# Reading a minibinder interface, one side chain at a time

The starting design is a 63-residue minibinder that rests two helices and their connecting loop against polyhydroxyalkanoic acid synthase from Rhodothermales. The target sequence may represent just one domain of that enzyme.

Target: MPDIDLTRPHTLGRDGARRAADAVAARLKDEYRIRSEWSGDQLRVRGAGVKGELAVGEHDVRVTASLGLLARPFRNQLHREIERELDRALSHPA

Starting design: SLTPEERLARLLASSKVDSPAQLLIAFIHIFRGAKALEEAESPEEADRLIDEIMREFLEAFNA

Here is the predicted structure of the unmutated complex.
């Protein structure tokens, strides 16, 4: 089971959600030095003891992440930061 | 006895993050620790690298 597993509905459509995911990825890169790359509708993320995916659907977005031993003490704060950034990125429906 | 990874993890767990800057410092040193463990060529080298990272973390985190 992943250490972090968040799902949020949206009304942005798939292309709008992809743009929102890019904004979150840019934030994670800038603040946490986390790298990312797209594979289809999945944005794979890695760095700072974290591996994860942002999966973009037509009606929702799902974030899953696994934390290595070094990152586990910060699980709750990372969970809150991801949740906050995702909610922010999805708050501008078309 | 504790592995180098376990020692760094315990130090990080005992550090109370009170600001965004402290969180960033913690993640930078998580990244440095993970790379050091991947790149170390011996258990002795891993110990040395992690000890250095722990000292640098404490200096930056408490500055």

The binder's first helix lies along the target's L69, L70, P73 and F74, a largely hydrophobic patch. Its second helix shares that patch and extends to the target's A48, Y32 and E31. The target's F74 is central, surrounded by the binder's L12, V17, A26, F27 and I30.

All structures and binding effects described here are computed predictions, and none has been measured. Each design is built from and compared with the reference, the top-ranked sequence up to that point. Changes are always in the binder.

## 1. I28K

Q: The binder's I28, in the second helix, has no steady contact with the target. What happens when it becomes lysine?

A: The change is predicted to boost binding, and this design becomes the reference. K28 has no steady partner either, but contacts shift elsewhere, including a new salt bridge from the binder's D18 to the target's R80. Any benefit seems indirect.

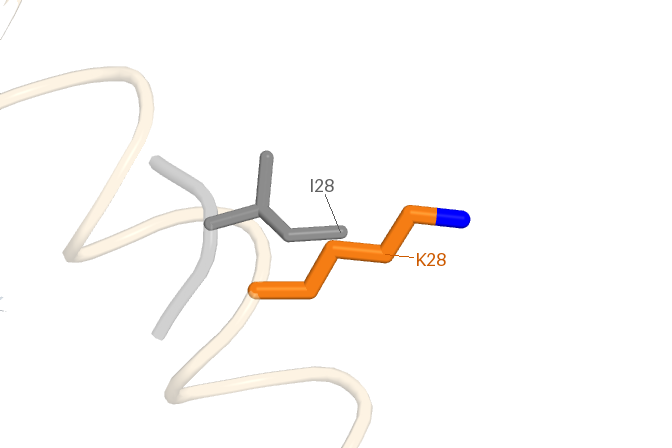
I28K, with the old side chain in gray and the new in orange; target residues, blue in these close-ups, are too distant to appear here. These views use one predicted model apiece and draw its polar contacts as dashes; the text follows the consensus of the predictions, so the two can differ.

## 2. F31D

Q: The binder's F31, also in the second helix, leans against the target's R33 and A48. How does aspartate fare in place of the ring?

A: It is predicted to stabilize the complex greatly, and D31 is carried forward. Aspartate keeps the same neighbors, while the binder's D18 loses its salt bridge. A negative charge probably suits the surroundings of the target's positive R33 better than a large hydrophobic group does.

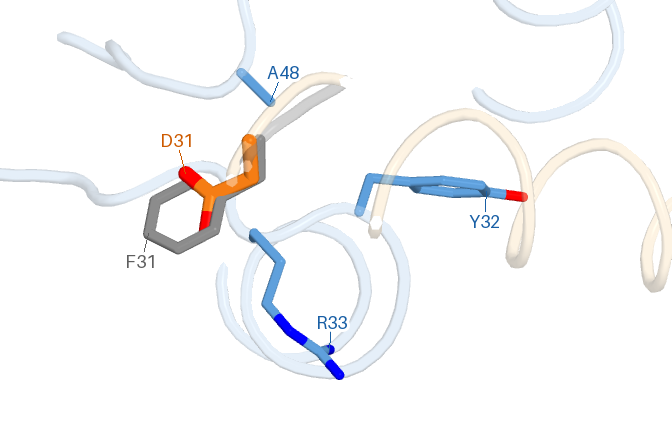
F31D beside the target's Y32, R33 and A48.

## 3. L8F

Q: In the first helix, the binder's L8 touches the target's L70. What does phenylalanine do here?

A: Predicted binding is essentially unchanged, so the reference stands. F8 meets the same leucine and finds no additional partner, which suggests that either hydrophobic side chain can do this job.

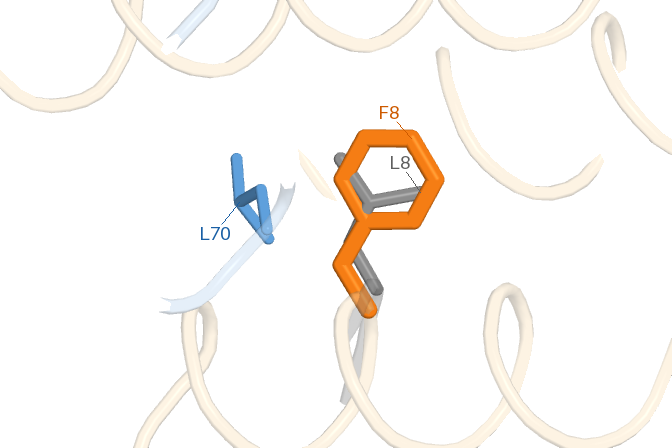
L8F next to the target's L70.

## 4. I30L and D31N

Q: The binder's I30 nestles among the target's A48, L70, A71 and F74, while D31 adjoins the target's R33 and A48. What if they become leucine and asparagine?

A: Together they are predicted to diminish binding, and neither is kept. L30 retains isoleucine's partners, whereas N31 trades its contacts for a hydrogen bond to the backbone of the target's Y32. The lost charge or the altered branching could be responsible, and this design cannot separate them.

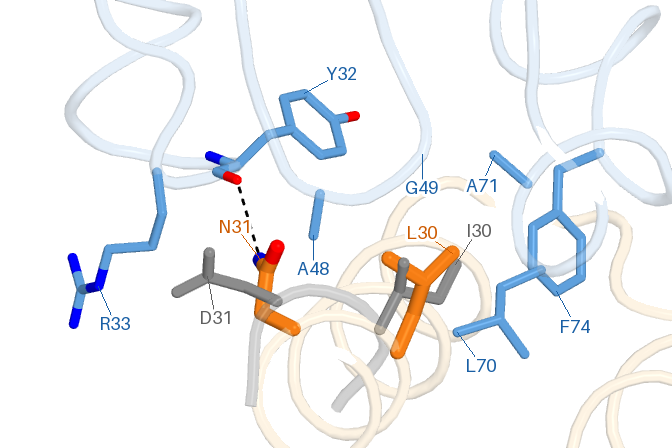
I30L and D31N among the target's Y32, R33, A48, L70, A71 and F74.

## 5. E6S and G33K

Q: The binder's E6, in the first helix, only grazes the target's L69, and G33, in the second, just brushes the target's L70. What follows from serine at 6 and lysine at 33?

A: The pair is predicted to destabilize the complex severely and is dropped. The binder can no longer be placed reliably on the target, so there are no new contacts to interpret. A long, charged lysine may not fit where glycine sits, but the serine cannot be ruled out.

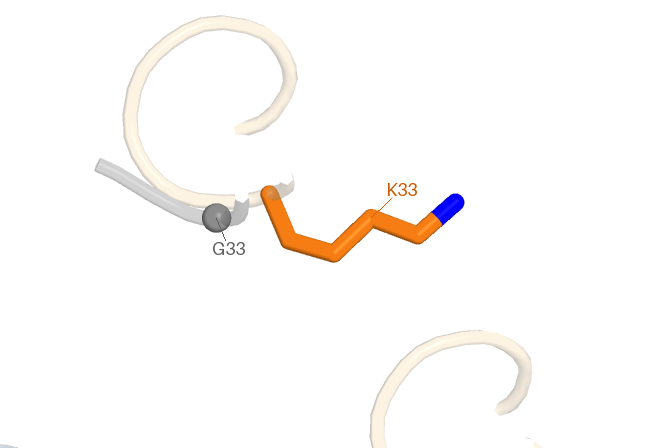
G33K, with no target residue near enough to be drawn.

## 6. P20R

Q: Early in the second helix, the binder's P20 makes only glancing contact with the target's E81. Does arginine alter the picture?

A: The complex is predicted to be about as stable as before, and proline stays. R20 forms salt bridges with the target's E31 and E81 but also approaches the target's R27 and R84. Attraction and repulsion may roughly cancel on this patch of mixed charge.

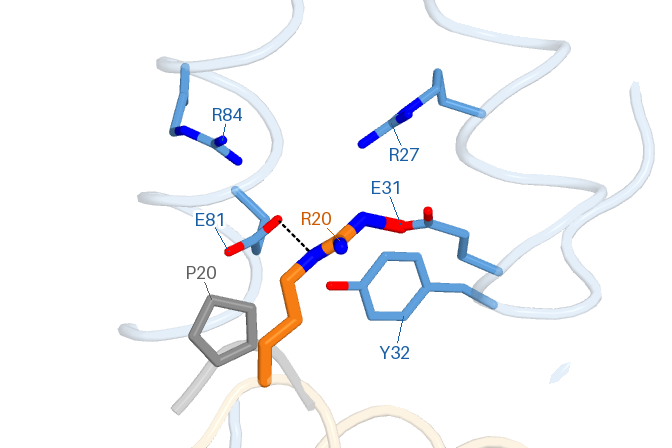
P20R with the target's R27, E31, Y32, E81 and R84.

## 7. A9L

Q: The binder's small A9 sits against the target's L69 in the first helix's stretch of the interface. How does leucine compare?

A: Leucine is predicted to diminish binding, so the reference keeps alanine. L9 reaches the target's L70 and P73 as well as L69, and those added contacts do not explain the loss. Perhaps the extra bulk disturbs how the helix settles.

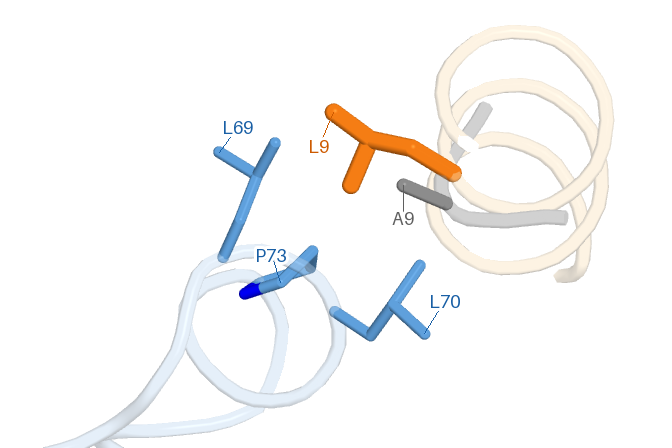
A9L facing the target's L69, L70 and P73.

## 8. L24S

Q: From the second helix, the binder's L24 lies against the target's E31. What is the effect of serine?

A: Serine is predicted to stabilize the complex and joins the reference. S24 hydrogen bonds to both the backbone and the side chain of the target's E31, and the binder's K28 now touches the target's R33 despite their like charges. A small hydroxyl-bearing residue plausibly complements glutamate better than a hydrocarbon does.

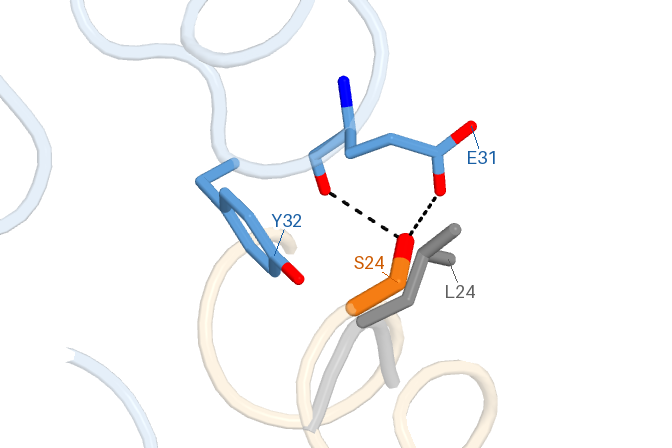
L24S near the target's E31 and Y32.

## 9. D31Q

Q: In the current reference, the binder's D31 touches the target's R33 and A48 and forms a salt bridge with its R35. What if glutamine takes over?

A: The swap is predicted to diminish binding and is set aside. Q31 still meets the target's R33 and A48 and hydrogen bonds to the latter's backbone, but the salt bridge is gone. The binder's S24 also loses its bond to the target's E31 side chain. A neutral amide appears to be an incomplete substitute for the charge.

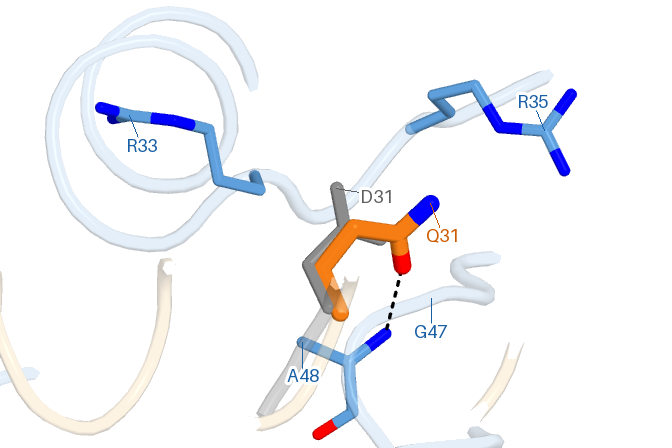
D31Q alongside the target's R33, R35, G47 and A48.

## 10. A13V and D31K

Q: The binder's A13, in the first helix, contacts the target's P73, and D31 engages the target's R33, R35 and A48. How do valine at 13 and lysine at 31 fare?

A: They are predicted to destabilize the complex sharply, leaving the reference as it is. V13 still touches the proline, and K31 remains beside the target's R33 and A48 without the salt bridge. Placing a positive charge near arginines is a likely cost, although valine's bulk may contribute.

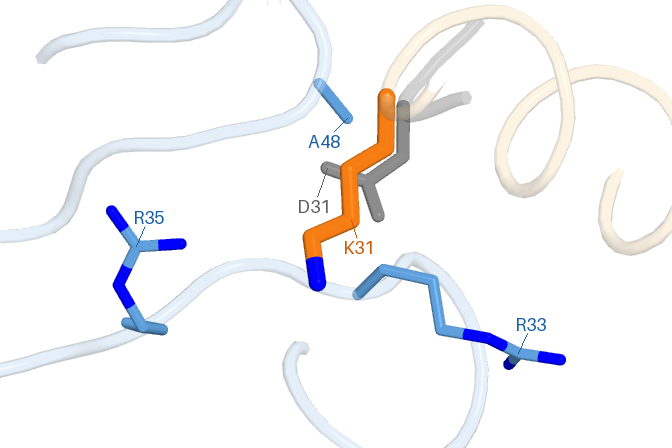
D31K with the target's R33, R35 and A48.

## 11. L8I and A26L

Q: The binder's L8 meets the target's L70, and A26, in the second helix, abuts the target's F74. What comes of isoleucine at 8 and leucine at 26?

A: This combination is predicted to diminish binding and is not retained. Both positions keep their partners, but the binder's E5 loses the target's L70, its L23 loses the target's F74, and its V17 loses a backbone hydrogen bond to the target's Q77. Either new shape might be nudging its neighbors out of place.

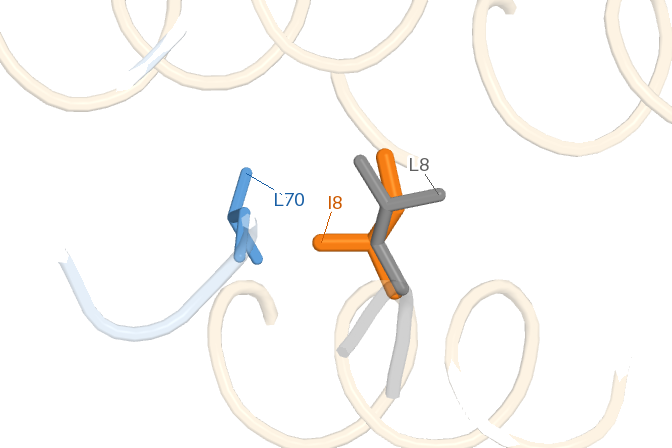
L8I beside the target's L70.

## 12. V17M

Q: The binder's loop residue V17 touches the target's F74 and hydrogen bonds through its backbone to the target's Q77. What does methionine bring?

A: It is predicted to destabilize the complex, so valine remains. M17 keeps the contact with the ring but loses the hydrogen bond, and the binder's S24 lets go of the target's E31 side chain. Compact, branched valine may hold the loop in a more suitable shape.

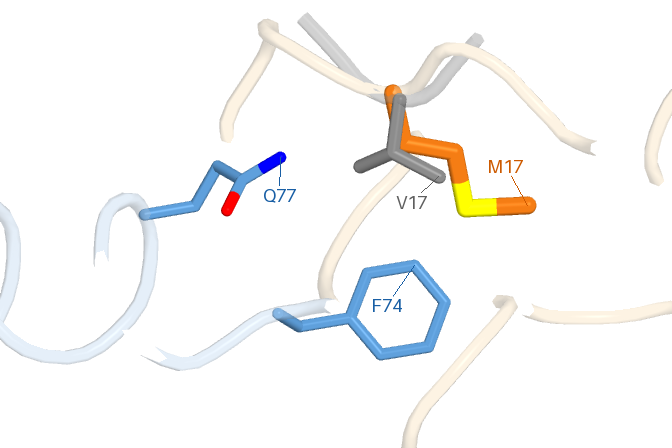
V17M near the target's F74 and Q77.

## 13. I30T

Q: The binder's I30 spans the target's A48, L70, A71 and F74. How does threonine behave in that space?

A: This single change is predicted to diminish binding greatly, and isoleucine is retained. T30 reaches only the target's A48 and L70, and the binder's D31 loses its salt bridge. A shorter, more polar side chain probably leaves this hydrophobic hollow poorly filled.

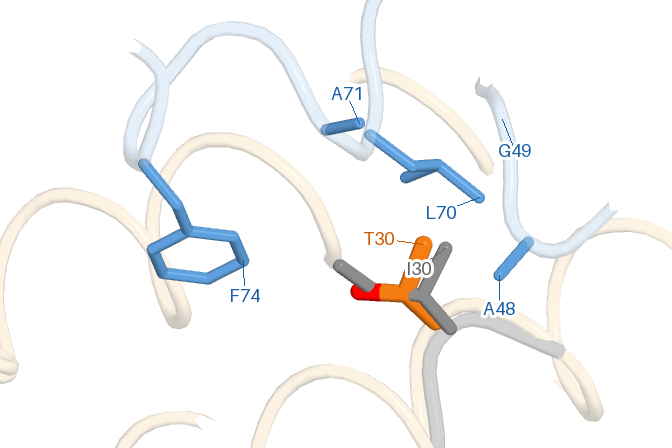
I30T among the target's A48, G49, L70, A71 and F74.

## 14. L8F and A34L

Q: The binder's L8 rests on the target's L70, which A34, in the second helix, scarcely reaches. What happens with phenylalanine at 8 and leucine at 34?

A: The pair is predicted to boost binding, and both changes enter the reference. F8 keeps its contact, while L34 settles against the target's A48 and L70, although the binder's V17 loses its backbone hydrogen bond. Since L8F alone makes little difference in design 3, added hydrophobic coverage by L34 is the likelier cause, though that comparison uses an earlier reference.

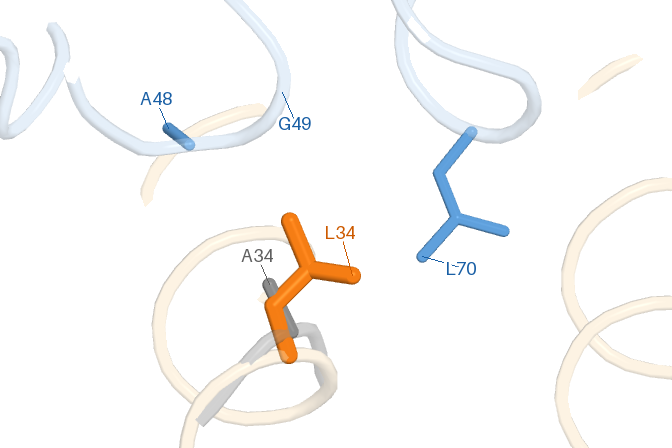
A34L next to the target's A48, G49 and L70.

## 15. A13L and D31T

Q: The binder's A13 lies against the target's P73, and D31 against the target's R33 and A48. What if they become leucine and threonine?

A: The design is predicted to destabilize the complex substantially and is passed over. L13 still meets the proline, but T31 only skims the target's Y32, R33 and A48. As in design 10, a larger residue at 13 accompanies the loss of the negative charge at 31, so either could matter.

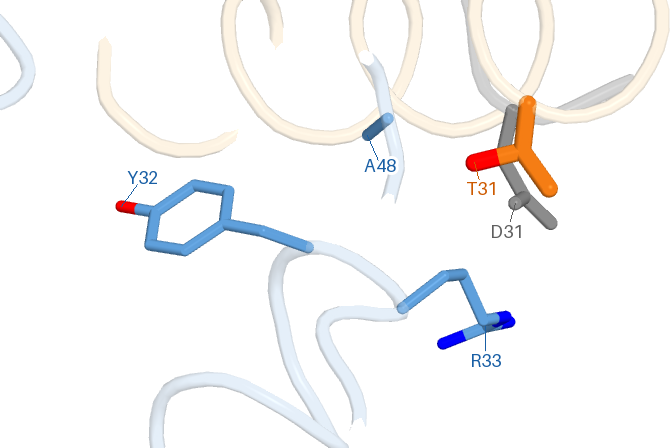
D31T with the target's Y32, R33 and A48.

## 16. L12Y and I30F

Q: The binder's L12, in the first helix, touches the target's L70 and F74, and I30 touches both plus the target's A48 and A71. How do tyrosine at 12 and phenylalanine at 30 compare?

A: They are predicted to diminish binding steeply, and the reference holds. Y12 keeps its partners, but F30 loses the target's A71 and F74, and the binder's A26 and F27 also part from F74. One or both new rings may be too bulky for this cluster.

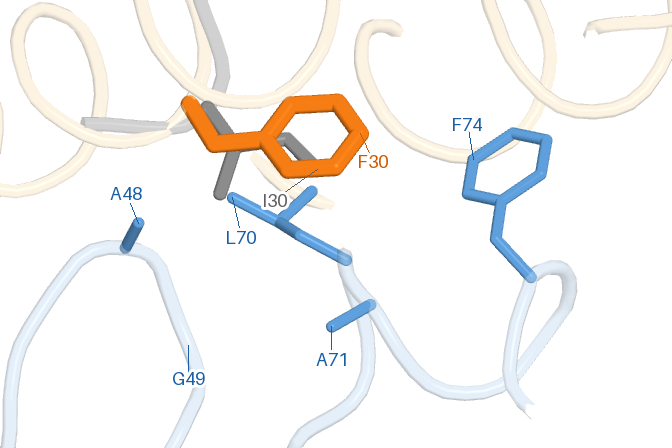
I30F amid the target's A48, G49, L70, A71 and F74.

## What this target wants from a binder

The best overall is design 14, which carries L8F, L24S, I28K, F31D and A34L. It is predicted to bind far better than the starting design, and its interface is modelled with confidence.

Final design: SLTPEERFARLLASSKVDSPAQLSIAFKHIDRGLKALEEAESPEEADRLIDEIMREFLEAFNA

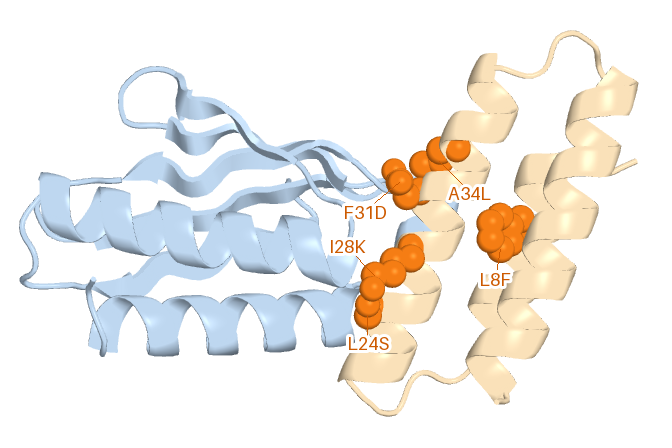
The final complex, with the target in pale blue, the binder in pale orange and side chains that differ from the start as orange spheres.

The predictions favor a closely fitted hydrophobic face over the target's L70 and F74, built from the binder's L12, V17, L23, A26, F27 and I30. Isoleucine is the best of the residues tried at binder position 30, and valine is preferred to methionine at 17. Leucine at 34 appears to extend this face, while position 8 accepts leucine or phenylalanine.

At the polar rim, they favor aspartate at binder position 31, near the target's R33 and R35, and serine at 24, hydrogen bonded to the target's E31. Lysine is preferred to isoleucine at binder position 28, for reasons the contacts leave unclear.

The predictions discourage leucine at binder position 9, threonine at 30 and giving up the negative charge at 31. Larger residues at 12, 13, 26, 30 and 33 also look risky, though that evidence comes only from paired changes. Across these designs, matching the target's local shape and charge seems to matter more than adding contacts.